**A two-helix minibinder on the PadR N-terminal domain of Haloprofundus**

The binder covers a surface of the target made mostly of helix, where small nonpolar side chains lie among several acidic ones, with a loop and a short strand at the edge. The target is the N-terminal domain of a PadR-type transcription regulator from Haloprofundus, and the binder is a minibinder of 86 residues. Every effect reported here rests on how a structure prediction model scores the interface; structures and outcomes alike are computed, not measured.

Target sequence: MRRNNRQTNESCVVPPEAATAITPLTGFQRDTLCVVAALDDAAPTGVVIAQTLGDIYEEEITSGRVYQNLRTLVEADLLEKRPIDGRTNAYTVTESSCDGLRAYAAWTEACVEAVGEPHPLFAI

Starting binder sequence: GEGEKQKFTKMMYKIIIRRFIAVKHLLRRNALTDEEIREEIEIFKSLKEQVKAGVDPKSGDFKDLIRLIETMLRMPNEKLEENAAQ

Predicted structure:
Amino acid sequence: MRRNNRQTNESCVVPPEAATAITPLTGFQRDTLCVVAALDDAAPTGVVIAQTLGDIYEEEITSGRVYQNLRTLVEADLLEKRPIDGRTNAYTVTESSCDGLRAYAAWTEACVEAVGEPHPLFAI
Amino acid sequence: GEGEKQKFTKMMYKIIIRRFIAVKHLLRRNALTDEEIREEIEIFKSLKEQVKAGVDPKSGDFKDLIRLIETMLRMPNEKLEENAAQ
């Protein structure tokens, strides 16, 4: 139990430390991680990732935007890149990205659970 | 504008990717009977034939689509093998 018996709303305001790899990402970067995780068994290429994001957003996603963000995520140790032929790479999520995504998802769930409940200190 | 082949290729990506994710999800939850798994295998074989008929075999899209389908054939077959061993 917390020292000061404060309500769980404080955890909703501040994401857990386990999510720190995820919180600085753009929404596009987080969606990209989710797509790679969902397709993990298929070892998706950048083209497959772009097609999946395009389907989700119902718009064309340029190759440049996808590869720029894949590069950033690899540099952040959130994706691993693996060659599958001379010019083509497949991508997989790292343990760090999976742990971070789980923590981030738990935080968003906690935020939603607080909706509509007045907190004694913030009820106005 | 997109040609007819480009529209078909995009449709194939959409169909195959969406079905891959759905079937993977169901397999991992043990939500399919062996007969349902066999039905999914036949559907992916049919999608493979559609890719062969409609997508340029020298394109990178052909390689990507076939690779997705081959993975989809492998996963459910492995699940059937696991089920038979139990």

In the starting model, two binder helices make the contacts. On helix 1, binder F20 and I21 cover target L39, with F20 also reaching D41 and A42 and I21 reaching A38. Binder I17 lies on T52, Y13 on Q51 and K14 on D55. Charged binder residues surround this core: K10 pairs with target E60, R18 with D55 and R28 with D41, while the K24 side chain hydrogen-bonds to the backbone of A38. On helix 3, binder D64 hydrogen-bonds to target T45 and touches V48, which L68 also covers. Binder R67 reaches the backbone of A42 and A43 and rests on I84, and T71 and M75 lie against D41. This starting design is the first reference.

The first trial makes the change G1S, at the binder's outermost loop residue. Once it is made, the interaction with the target is predicted to be strengthened. Neither G1 nor S1 holds a steady contact with the target, so the contacts do not explain the gain. The reference now carries S1.

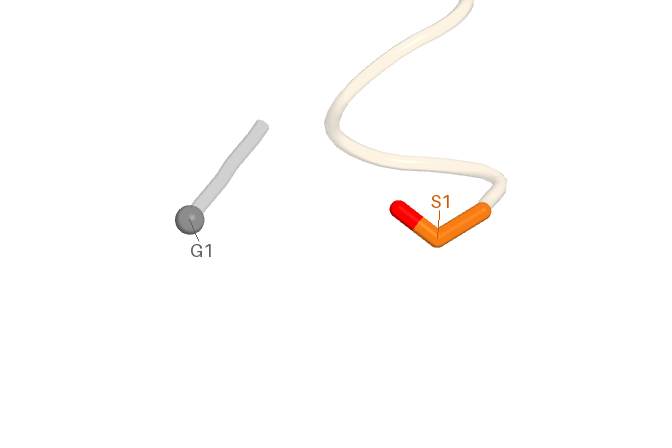
Close-up of G1S, with the old binder laid onto the new pose, the old side chain in gray and the new one in orange; no target residue (blue) is close enough to be drawn. Each close-up shows one of several predicted models, with close polar atoms joined by dashes; the text follows the consensus of the predictions, so the two can differ.

The next trial is H25F, on binder helix 1. In this variant, the predicted bond with the target is stronger than in the reference. H25 has no lasting contact, whereas F25 grazes target A38; a nonpolar ring probably suits that small nonpolar neighbor better than histidine does. Elsewhere, binder K63 gains a salt bridge with target D85, while F20 loses its contact with D41 and R67 its hydrogen bond to the backbone of A42. F25 joins S1 in the reference.

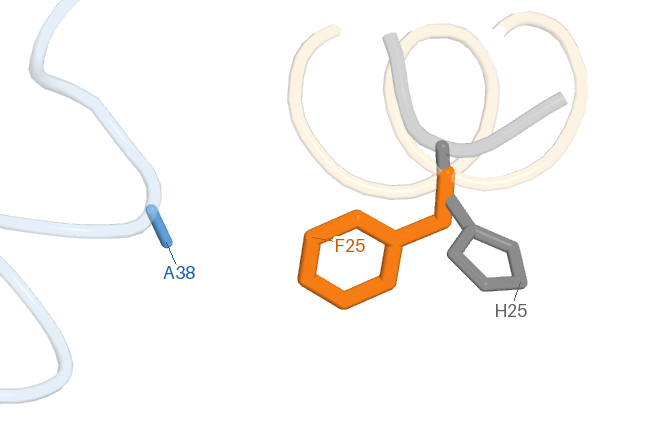
Close-up of H25F beside target A38.

P76L alters a residue near the end of binder helix 3. With it, binding is computed to come out stronger than for the reference. Neither P76 nor L76 steadily touches the target, so any benefit must be indirect. Proline fits poorly within a helix and leucine fits well, which may steady this segment. On helix 1, binder I17 now also meets target L39, and K24 rests on A38. The change is kept, and the reference holds S1, F25 and L76.

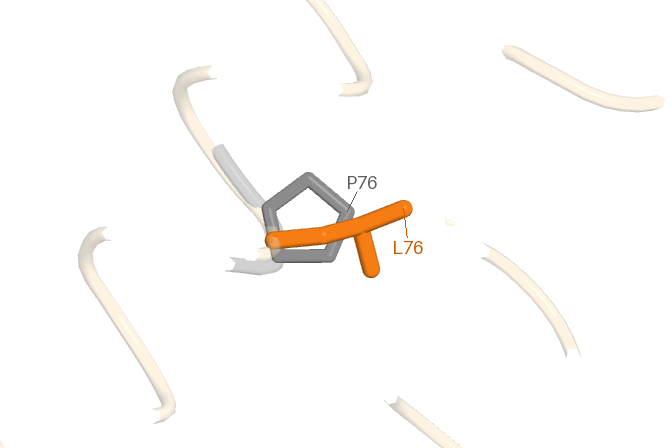
Close-up of P76L, with no target residue close enough to be drawn.

L68I exchanges one branched nonpolar side chain for another on binder helix 3. When it is applied, contact with the target should persist unchanged. L68 covers target V48, and I68 does the same, presumably because the two side chains are alike in size and polarity. The reference keeps L68.

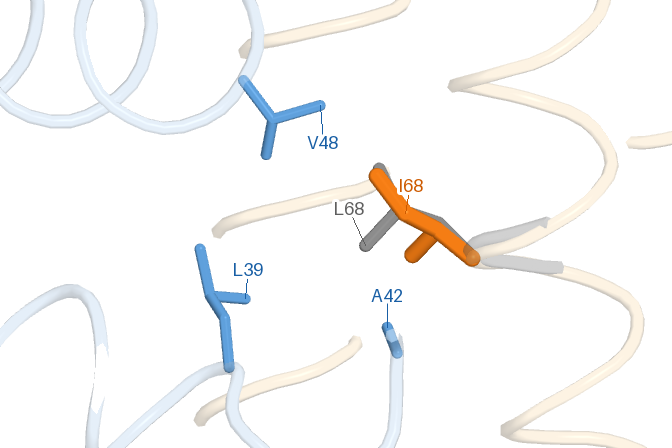
Close-up of L68I near target L39, A42 and V48.

D64G removes a whole side chain from binder helix 3. Scored against the reference, it earns a predicted verdict of loss. D64 hydrogen-bonds to target T45 and lies against T45 and V48; G64 only grazes both, since glycine has no side chain with which to replace those contacts. Binder Y13 gains V48 and R67 gains a hydrogen bond to the backbone of A43, but I17 loses L39 and K24 loses its packing on A38. The reference keeps D64.

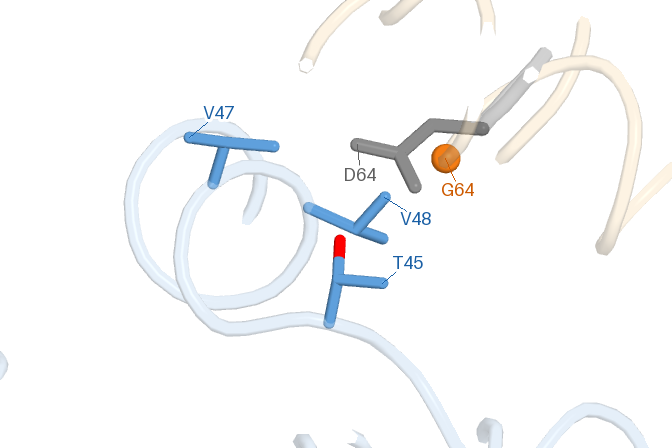
Close-up of D64G near target T45, V47 and V48.

K14R, on binder helix 1, preserves the positive charge. The change is expected to make the binder bind the target no differently. K14 rests against target D55, and R14 does so too while adding a salt bridge. Binder R18 already pairs with D55, so a second positive partner may add little. The reference keeps K14.

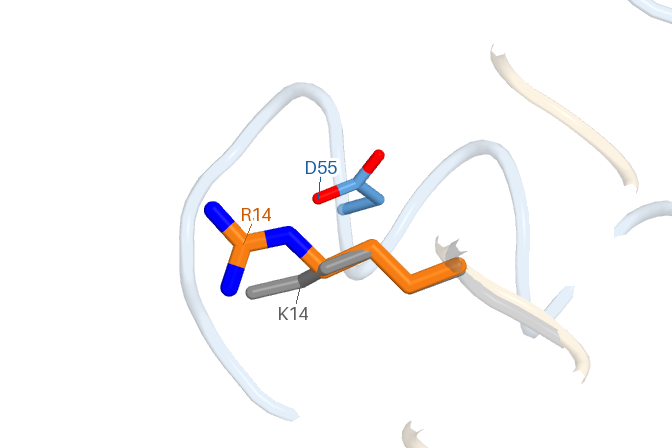
Close-up of K14R beside target D55.

F20Y adds a hydroxyl group to an aromatic ring on binder helix 1. Once it is made, the interaction with the target is predicted to be preserved as in the reference. Y20 still covers target L39 and A42, as F20 does, so the shared ring probably matters more than the added polar group. Binder F25 settles more firmly on A38, while I17 loses L39. The reference keeps F20.

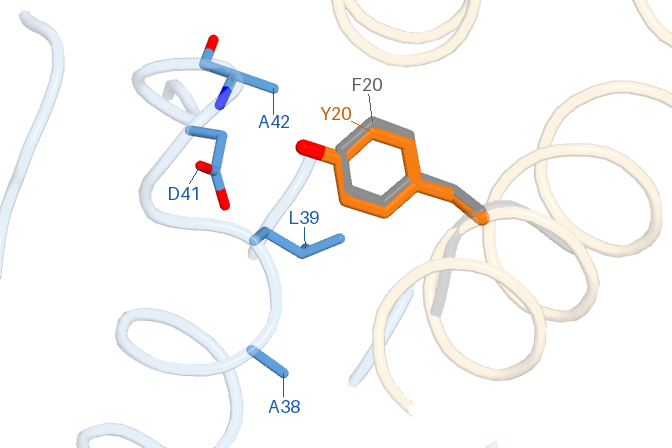
Close-up of F20Y near target A38, L39, D41 and A42.

D61H replaces an acid on binder helix 3 with histidine. In this variant, the predicted bond with the target is as strong as in the reference. Both D61 and H61 only brush target V47, a nonpolar residue that offers neither of them a charged partner. The reference keeps D61.

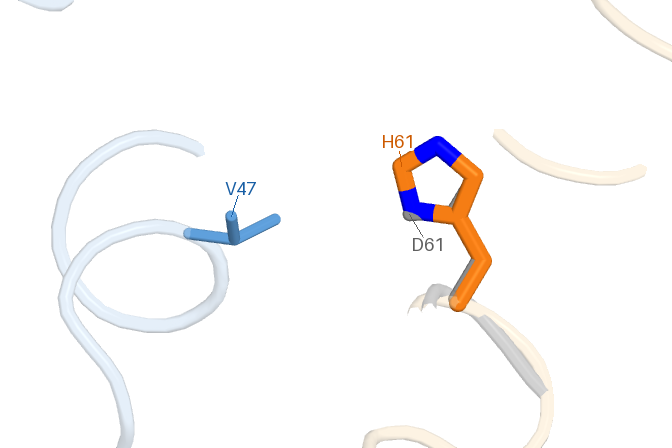
Close-up of D61H beside target V47.

E70D shortens an acidic side chain on binder helix 3. With it, binding is computed to come out about equal to the reference. Neither E70 nor D70 has a steady target contact, and the charge is the same, so little reason for a shift is apparent. The reference keeps E70.

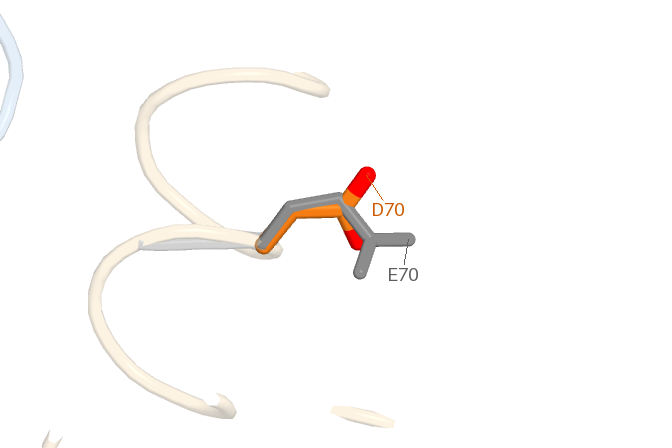
Close-up of E70D, with no target residue close enough to be drawn.

K10N removes a positive charge from binder helix 1. When it is applied, predicted contact with the target should persist unchanged. K10 forms a salt bridge with target E60; N10, which is uncharged, gives that up and only brushes Q51. Binder K24 gains a salt bridge with D40, which may offset part of the loss. The reference keeps K10.

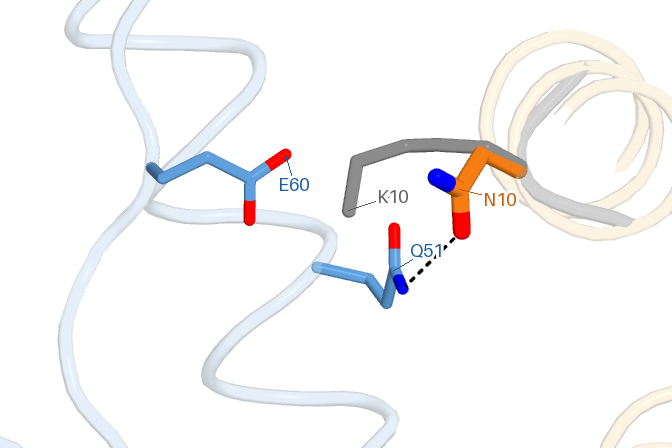
Close-up of K10N near target Q51 and E60.

K63V puts a nonpolar side chain in place of a lysine on binder helix 3. Scored against the reference, it earns a predicted verdict of neutral. K63 pairs with target D85, and V63, having no charge, makes no steady contact. The salt bridge therefore seems to contribute little to the predicted binding. The reference keeps K63.

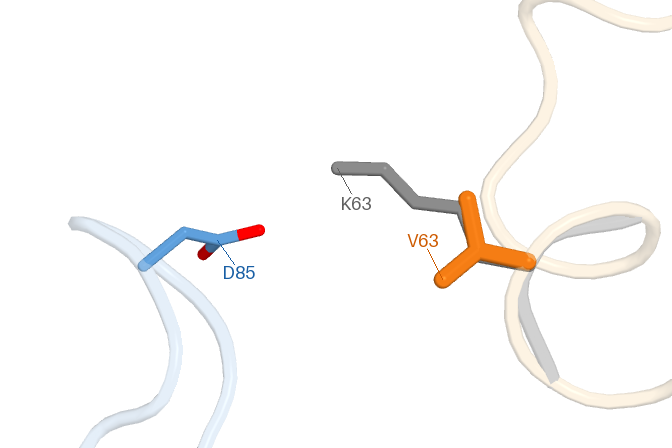
Close-up of K63V beside target D85.

M75Y brings a large aromatic side chain to binder helix 3. The change is expected to make the binder bind the target far worse. M75 lies against target D41, but Y75 hardly meets it. The disturbance reaches helix 1, where binder K24 loses both its packing and its salt bridge with D41, and I17 loses L39. The bulkier, more rigid ring may not be accommodated where flexible methionine is. The loss at I17 alone is unlikely to account for the drop, since F20Y shows it too without a penalty. The reference keeps M75.

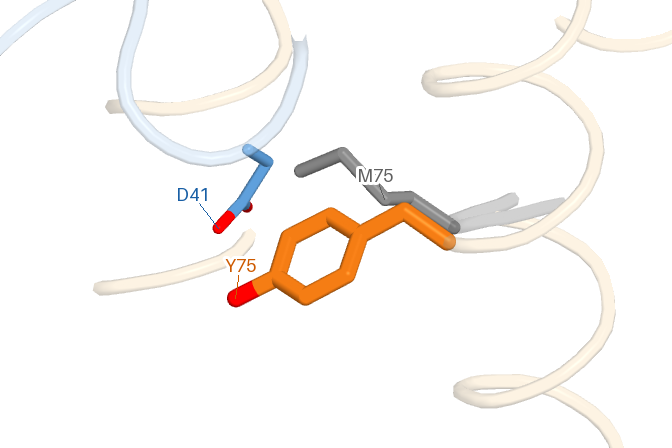
Close-up of M75Y beside target D41.

D61S returns to the helix 3 position tried earlier as histidine, now with a small polar residue. Once it is made, the interaction with the target is predicted to be preserved as in the reference. The faint touch of D61 on target V47 disappears with S61, which suggests that this touch carries little weight. The reference keeps D61.

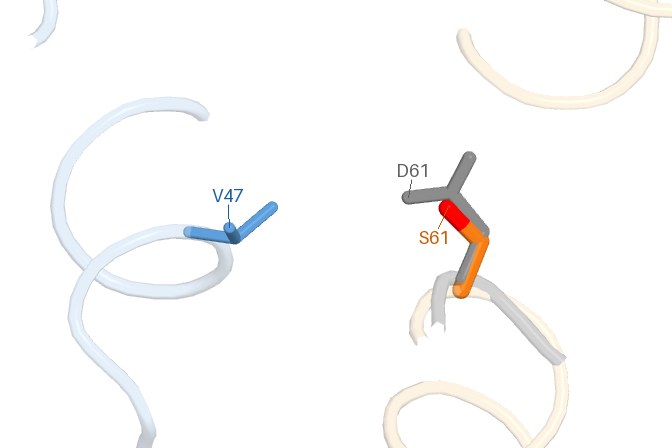
Close-up of D61S beside target V47.

K10G returns to position 10 on binder helix 1 and strips the side chain entirely. In this variant, the predicted bond with the target is as strong as in the reference. The salt bridge from K10 to target E60 is lost, and G10 makes no steady contact. As with N10, the pairing appears dispensable in the model. The reference keeps K10.

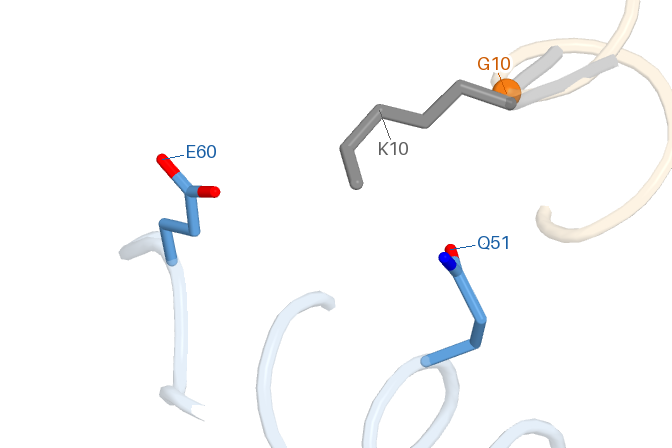
Close-up of K10G near target Q51 and E60.

K63D reverses the charge at position 63 on binder helix 3. With it, binding is computed to come out about equal to the reference. The salt bridge between K63 and target D85 is gone, and D63 makes no steady contact. Two acids would be expected to repel each other, yet no penalty appears, perhaps because the side chains can stay apart. Binder F25 meanwhile rests more fully on A38. The reference keeps K63.

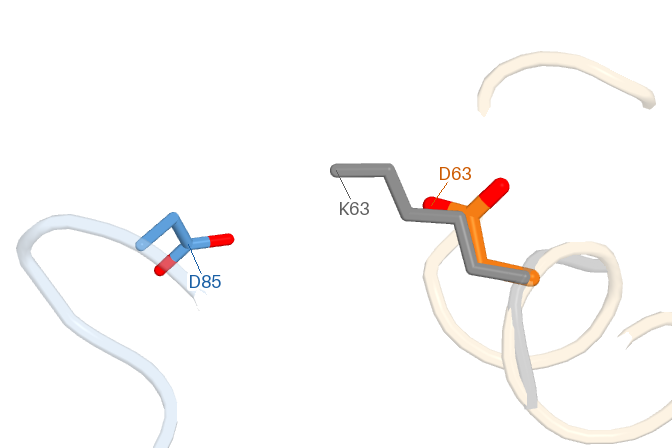
Close-up of K63D beside target D85.

R18I replaces a charged residue on binder helix 1 with a nonpolar one. When it is applied, predicted contact with the target should weaken. R18 forms a salt bridge with target D55, whereas I18 has no steady contact, and a nonpolar side chain cannot answer that acid's charge. Binder I17 gains V48, which evidently does not compensate. The reference keeps R18.

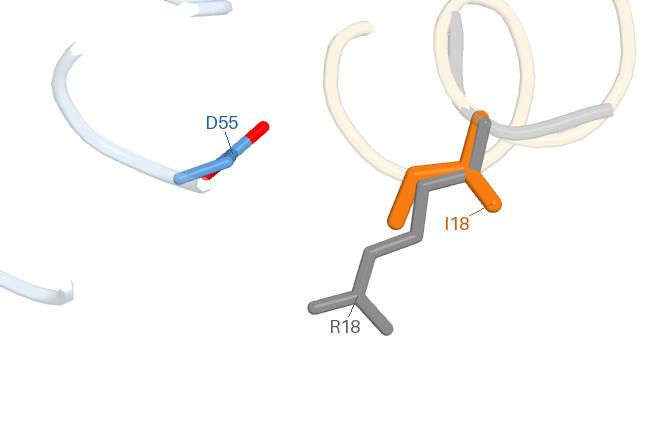
Close-up of R18I beside target D55.

The best design overall is therefore the starting binder with G1S, H25F and P76L, and it is predicted to bind far better than the start.

Final binder sequence: SEGEKQKFTKMMYKIIIRRFIAVKFLLRRNALTDEEIREEIEIFKSLKEQVKAGVDPKSGDFKDLIRLIETMLRMLNEKLEENAAQ

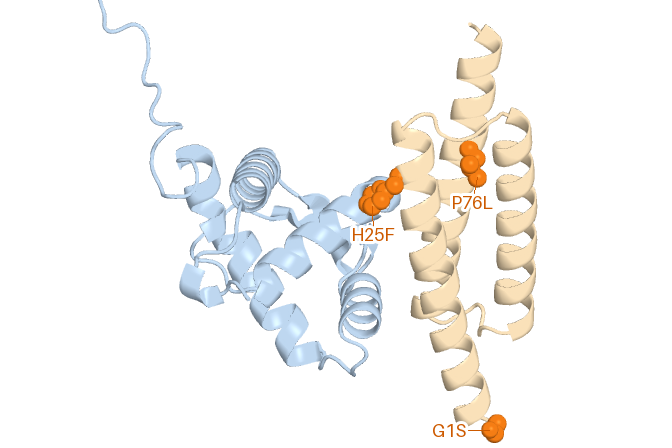
The whole final complex, with the target in pale blue, the binder in pale orange and the side chains that differ from the start shown as orange spheres.

The predictions favor a binder that sets two helices on this surface and matches each part of it in kind. Around target A38, L39 and A42, helix 1 should offer nonpolar or aromatic side chains: position 20 accepts phenylalanine or tyrosine, and phenylalanine is favored over histidine at position 25. Near V48, position 68 accepts leucine or isoleucine. Beside T45, position 64 favors aspartate over glycine, which forfeits the side-chain contacts. Facing D55, arginine at position 18 is worth keeping and isoleucine is best avoided, while position 14 accepts either lysine or arginine. Next to D41, position 75 favors methionine, and tyrosine there is the change most clearly to avoid.

Not every contact deserves equal protection. The salt bridges from binder K10 to E60 and from K63 to D85 can each be lost without a predicted cost, and position 61 tolerates histidine or serine. The gains from S1 and L76 come without direct target contact, so their causes remain uncertain; they suggest that residues outside the interface are also worth testing. Whether any of these designs really binds is unknown.